Student: The target is a PqqD family protein from a Clostridiales bacterium: MKIKNGFILSRVGDDMVAVATGELSGEFSNLIVLNSVGTFLWEKLSAEGGADAESLASAVLEEYEIDEKTARADISVFLDRLSAAGILEN

The starting antibody Fv is: VH: QVQLQESGGGLVQPRGSLKLSCAASGFTFSDYNMNWVRQAPGKGLEWVARILIRFFSLATYYADSVRDRFTISRDDSQSMLYLQMNNLKTEDTGIYYCVRDRRRDLPAYWGQGTTLTVSS VL: DIQLTQSPSSLAVSAGEKVTMNCKSSQNLLYSTIKKNVLAWYRQKPGQSPKLLIYWASTRASGVPDRFTGSGSGTDFTLTISSVQAEDLAVYYCKQYDGKHTFGGGTKLEIK

Tutor: All structures and binding effects here are inferred by computation rather than observed.

Student: Weaker or stronger: the binder with H:R104N/L:H101N?

Tutor: Neither, as predicted, so the starting design remains the incumbent. Numbering runs sequentially along each chain, with H: for heavy, L: for light and no prefix for the target. H:Asn104 trades a salt bridge to Glu63 for a hydrogen bond and keeps the backbone pairing, suggesting the charge is dispensable. L:His101 has only a marginal contact to lose.

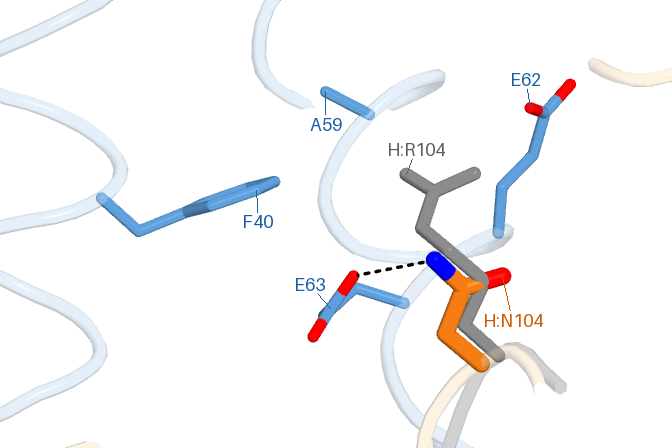
H:R104N beside Glu62 and Glu63, with the old side chain gray, the new one orange and target residues blue. These views use one predicted model apiece and draw its polar contacts as dashes; some don't hold up in repeat predictions, and the text doesn't count them.

Student: Is H:R54K/H:D101A/L:T33M better, worse or the same for binding?

Tutor: Better, by prediction, and it becomes the incumbent. H:Ala101 removes a negative charge beside Glu65, plausibly relieving repulsion. L:Met33 replaces threonine's hydrogen bonds with broader packing, while neither residue at H:54 holds the target steadily. No single substitution can be credited.

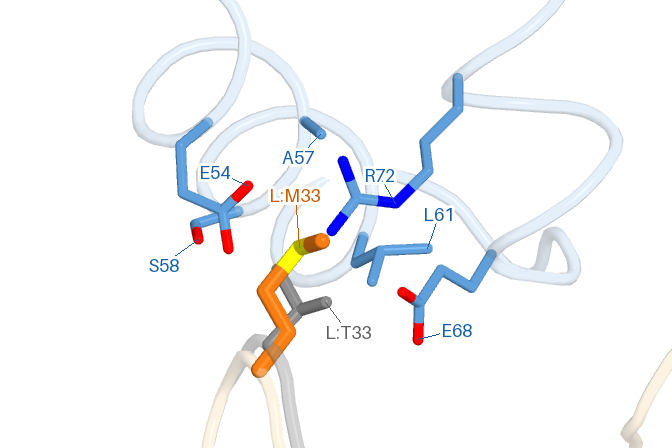
L:T33M among Ala57, Ser58, Leu61, Glu68 and Arg72.

Student: In the model, does H:D31E/H:F55K/H:F56Y tighten or loosen the complex?

Tutor: It loosens the modelled complex greatly and is dropped. The variant cannot be placed reliably, so its contacts are unknown. In the incumbent, H:Phe55 lies against Val37, Leu41, Asp74 and Phe78, a largely hydrophobic patch that probably suits lysine poorly. H:Phe56's packing and H:Asp31's hydrogen bond to Ser36 may also suffer.

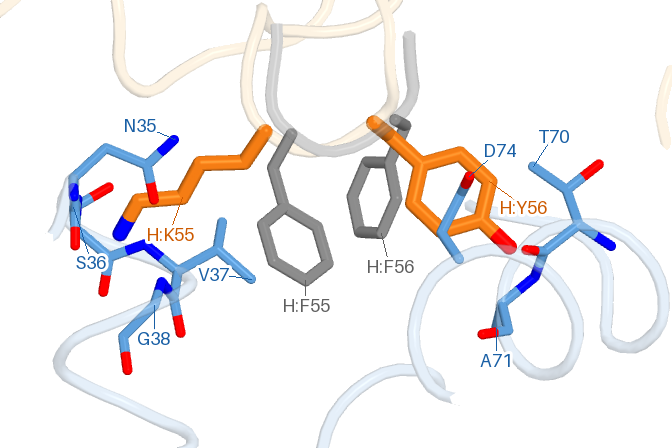
H:F55K/H:F56Y overlaid on the earlier pose, near Val37, Thr70 and Asp74.

Student: Estimate whether H:I53V/L:G99Q improves, impairs or maintains binding.

Tutor: It is predicted to improve binding, and both substitutions carry forward. H:Val53 still grazes Val37 but no longer Tyr64, and L:Gln99 brushes Thr70 as well as Asp67. Nearby, H:Phe56 gains packing against Val37. These small shifts don't clearly explain the gain.

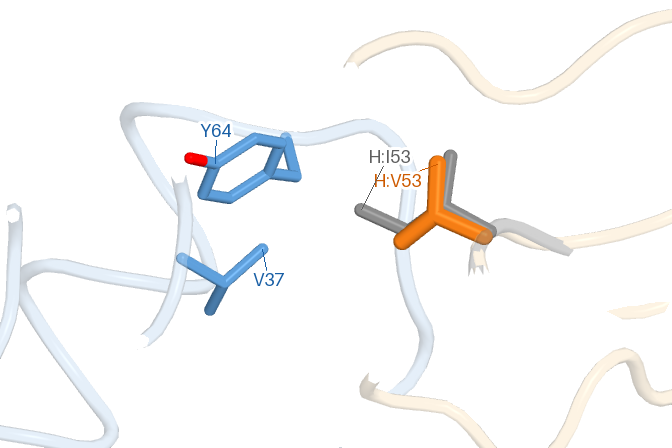
H:I53V beside Val37 and Tyr64.

Student: What happens to binding with H:R102Q/H:R104K/L:M33T?

Tutor: Predicted binding stays about level, so the incumbent stands. The two arginines' salt bridges to Glu65 and Glu63 go, though the replacements still rest against those residues. L:Thr33 hydrogen-bonds to Glu68 and Arg72, and H:Arg50 gains a salt bridge to Glu65, perhaps balancing the losses.

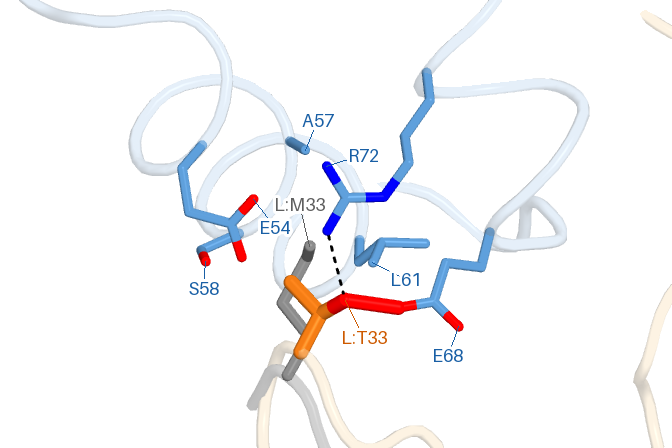
L:M33T near Ser58, Leu61, Glu68 and Arg72.

Student: Would you expect H:R50K/H:L52W/L:H101W to destabilise the complex?

Tutor: Yes, severe destabilisation is predicted, so none is kept. H:Lys50 loses arginine's hydrogen bond to the Glu65 backbone, possibly because it is shorter and lacks the guanidinium group. H:Trp52 adds packing against Ile66 and Thr70, and L:Trp101 only skims Glu65, but either bulky ring could share the blame.

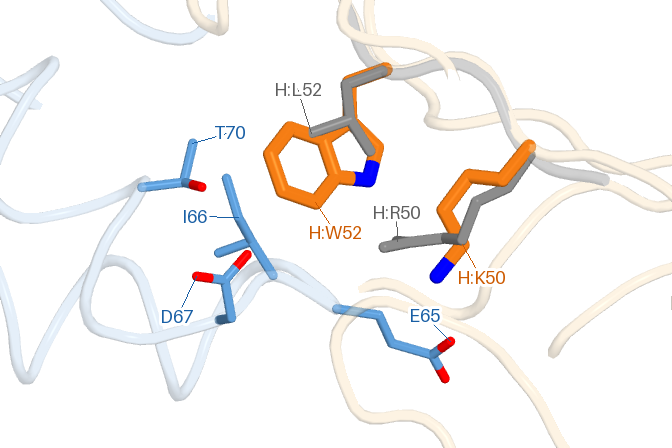
H:R50K/H:L52W beside Glu65, Ile66, Asp67 and Thr70.

Student: Weaker or stronger with H:D31A/H:A101L?

Tutor: Much weaker in the prediction, and the incumbent stays. H:Ala31 cannot keep aspartate's hydrogen bond to Ser36. H:Leu101 presses against Glu65, which loses its hydrogen bond from H:Arg50 and its salt bridge with H:Arg102. Although other contacts form, leucine may crowd this target loop.

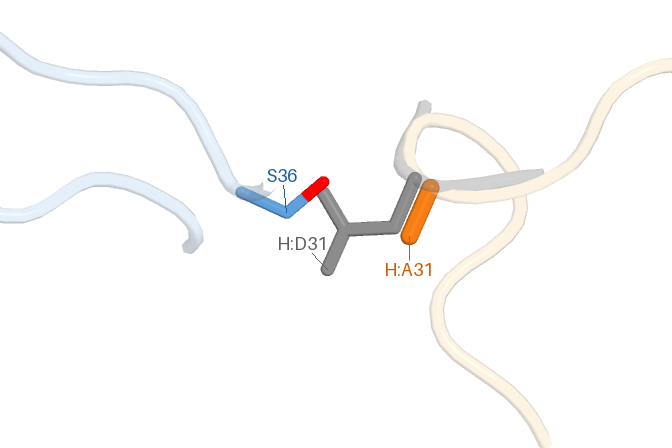
H:D31A beside Ser36.

Student: Is H:N33Q/H:R104K/L:M33T better than the incumbent, worse or the same?

Tutor: Better, as computed, and it takes over. L:Thr33 adds hydrogen bonds to Ser58, Glu68 and Arg72 that methionine lacks, and the L:Ser32 backbone also bonds to Glu68. H:Gln33 gives up a hydrogen bond to the Glu65 backbone, while H:Lys104 keeps the backbone pairing with Glu63 without the salt bridge. The same H:R104K/L:M33T pair brings no gain alongside H:R102Q, so the accompanying substitution seems to matter.

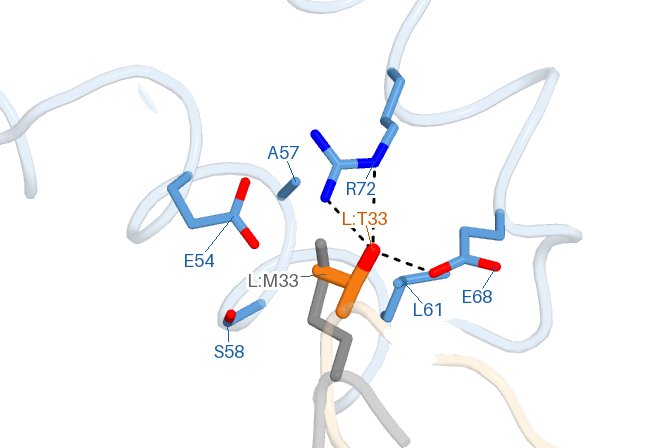
L:M33T among Ala57, Ser58, Leu61, Glu68 and Arg72.

Student: Does H:S30F/H:F56E/L:S32N tighten or loosen the modelled complex?

Tutor: It loosens it in the model and is set aside. H:Glu56 leaves phenylalanine's site at Val37, Ile66 and Thr70 and forms a salt bridge with Arg81, probably a poor exchange for nonpolar packing. L:Asn32 loses the backbone bond to Glu68, and H:Phe30 hardly reaches the target.

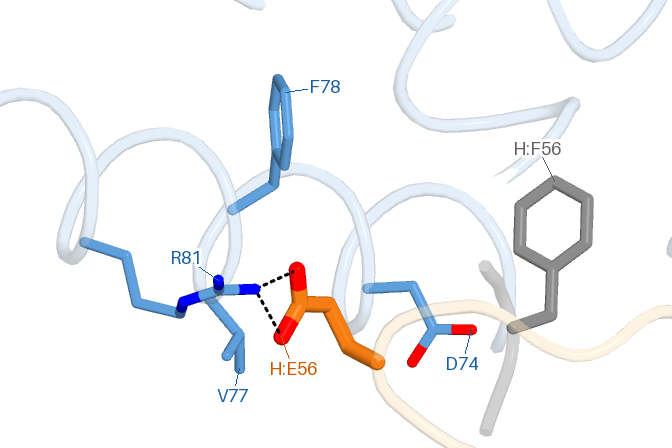
H:F56E near Asp74, Val77, Phe78 and Arg81, with the old binder overlaid on the new pose.

Student: Does H:S30R/H:F55I/H:R102K improve, impair or maintain binding?

Tutor: It is expected to impair binding badly, so the incumbent holds. H:Ile55 retains Asn35 and Val37 but loses Gly38, Leu41, Asp74 and Phe78, suggesting that a smaller, branched side chain cannot span the ring's site. H:Arg30 gains a salt bridge to Asp14 but approaches the positive Arg11. Contact at H:102 remains slight.

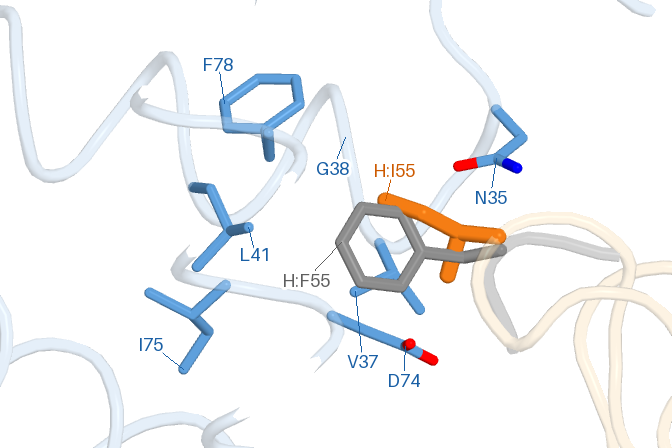
H:F55I among Asn35, Val37, Leu41, Asp74 and Phe78.

Student: What happens to binding in the H:V53L/H:K54R/H:F56I variant?

Tutor: Predicted binding goes down, and nothing carries forward. H:Ile56 sits against Asp74 and Val77, abandoning Val37, Ile66 and Thr70. The decline comes despite new packing by H:Leu53 and a backbone hydrogen bond from H:Arg54 to Asn35, so hydrophobicity alone may not suffice at H:56.

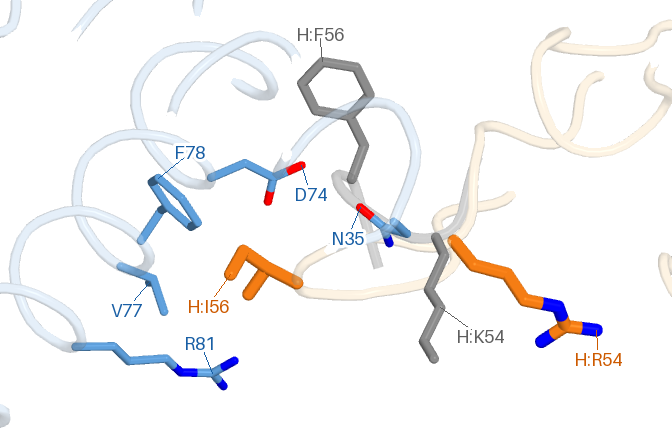
H:K54R/H:F56I near Asn35, Asp74 and Val77, with the old binder overlaid on the new pose.

Student: Would you expect H:F56N/L:Y97H to destabilise the complex?

Tutor: Yes, the modelled complex is less stable, so the incumbent remains. H:Asn56 offers a hydrogen bond to Asp74 in place of the ring's broad packing, again pointing to a need for phenylalanine. L:His97 lies against Glu65 as tyrosine does, though this round cannot show that it is harmless.

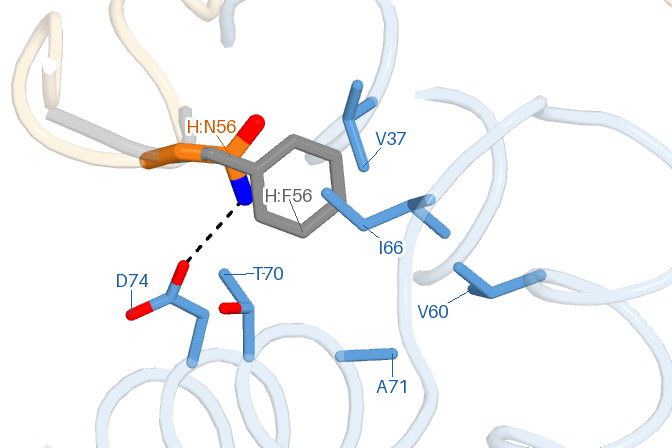
H:F56N among Val37, Ile66, Thr70 and Asp74.

Student: Weaker or stronger: the binder with H:R50P/L:T33I/L:I34K?

Tutor: Far weaker, by prediction, and it is discarded. H:Pro50 loses the bond to the Glu65 backbone, and L:Ile33, lacking a hydroxyl, loses threonine's hydrogen-bond network. L:Lys34 forms a salt bridge to Glu62, but L:Lys36 loses its own, so that is probably little gain.

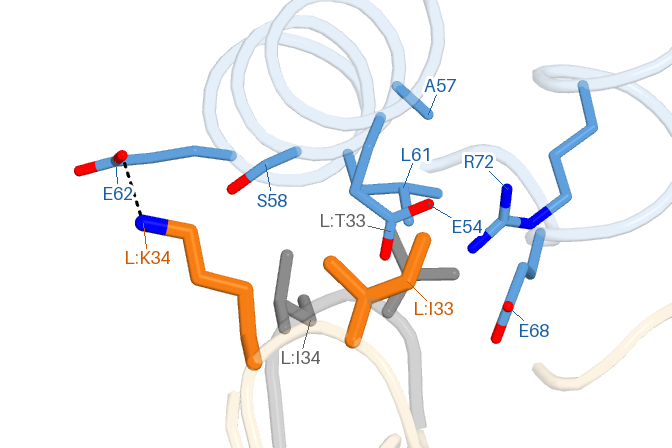
L:T33I/L:I34K near Ser58, Glu62, Glu68 and Arg72.

Student: Is H:R50G/H:R102A better, worse or the same for binding?

Tutor: Much worse, as computed, leaving the incumbent in place. H:Gly50 has no side chain to reach the Glu65 backbone. H:Arg102 is only lightly engaged beforehand, which makes losing H:Arg50 the likelier cause, although both substitutions remove positive charge near an acidic surface.

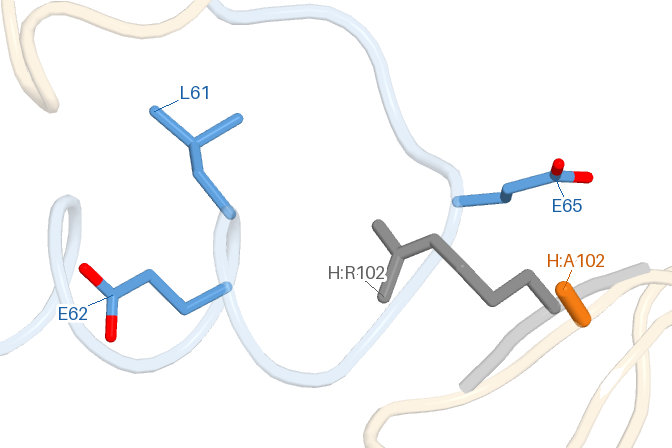
H:R102A near Leu61, Glu62 and Glu65.

Student: In the model, does H:T28V/H:N35Y/L:Y97V tighten or loosen the complex?

Tutor: It loosens the modelled complex and is not adopted. L:Val97 still meets Glu65, H:Tyr35 grazes it as asparagine does, and H:Val28 loses only a faint contact with Asp14. These contacts explain little. The effect may be indirect, since L:Thr33 loses its bond to Ser58 and L:Lys36 its salt bridge to Glu62.

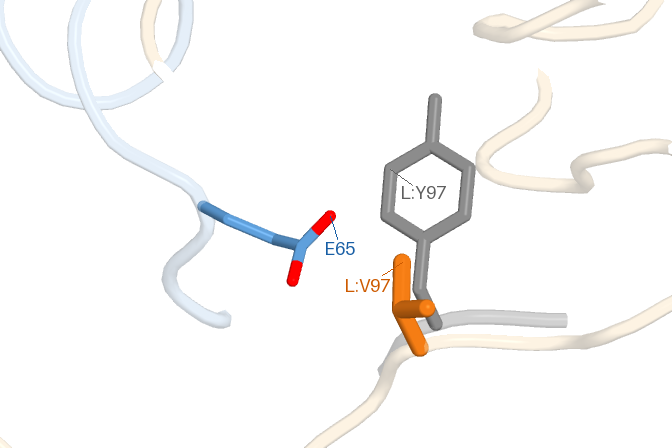
L:Y97V beside Glu65.

Student: Which design is best overall?

Tutor: The incumbent from round eight, with a confidently modelled interface and far better predicted binding than the start. It carries H:N33Q/H:I53V/H:R54K/H:D101A/H:R104K/L:G99Q, with L:Thr33 restored: VH: QVQLQESGGGLVQPRGSLKLSCAASGFTFSDYQMNWVRQAPGKGLEWVARILVKFFSLATYYADSVRDRFTISRDDSQSMLYLQMNNLKTEDTGIYYCVRARRKDLPAYWGQGTTLTVSS VL: DIQLTQSPSSLAVSAGEKVTMNCKSSQNLLYSTIKKNVLAWYRQKPGQSPKLLIYWASTRASGVPDRFTGSGSGTDFTLTISSVQAEDLAVYYCKQYDQKHTFGGGTKLEIK

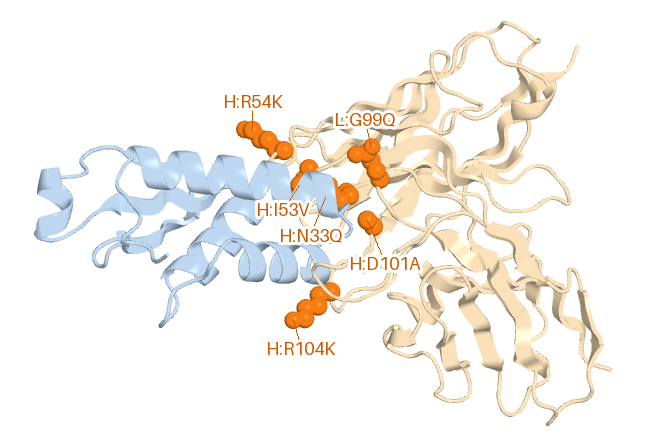
The final complex, with the target pale blue, the binder pale orange and side chains that differ from the start as orange spheres.

Student: What does this target want from a binder?

Tutor: The predictions favor phenylalanine at H:55, covering Val37, Leu41 and Phe78, and at H:56, against Ile66 and Thr70. Along the target's acidic stretch, they favor specific hydrogen bonds: H:Arg50 to the Glu65 backbone, and the H:104 backbone to Glu63, where several side chains are tolerated. Small, neutral alanine seems to suit H:101. The best design also keeps H:Asp31 on Ser36, L:Tyr97 on Glu65, L:Lys36 on Glu62 and L:Thr33 bonded to Ser58, Glu68 and Arg72, though methionine is workable at L:33.

They disfavor replacing either phenylalanine or H:Arg50, and putting negative charge or bulk at H:101, even when new salt bridges appear elsewhere. Because every round combines substitutions, each of these preferences remains an inference.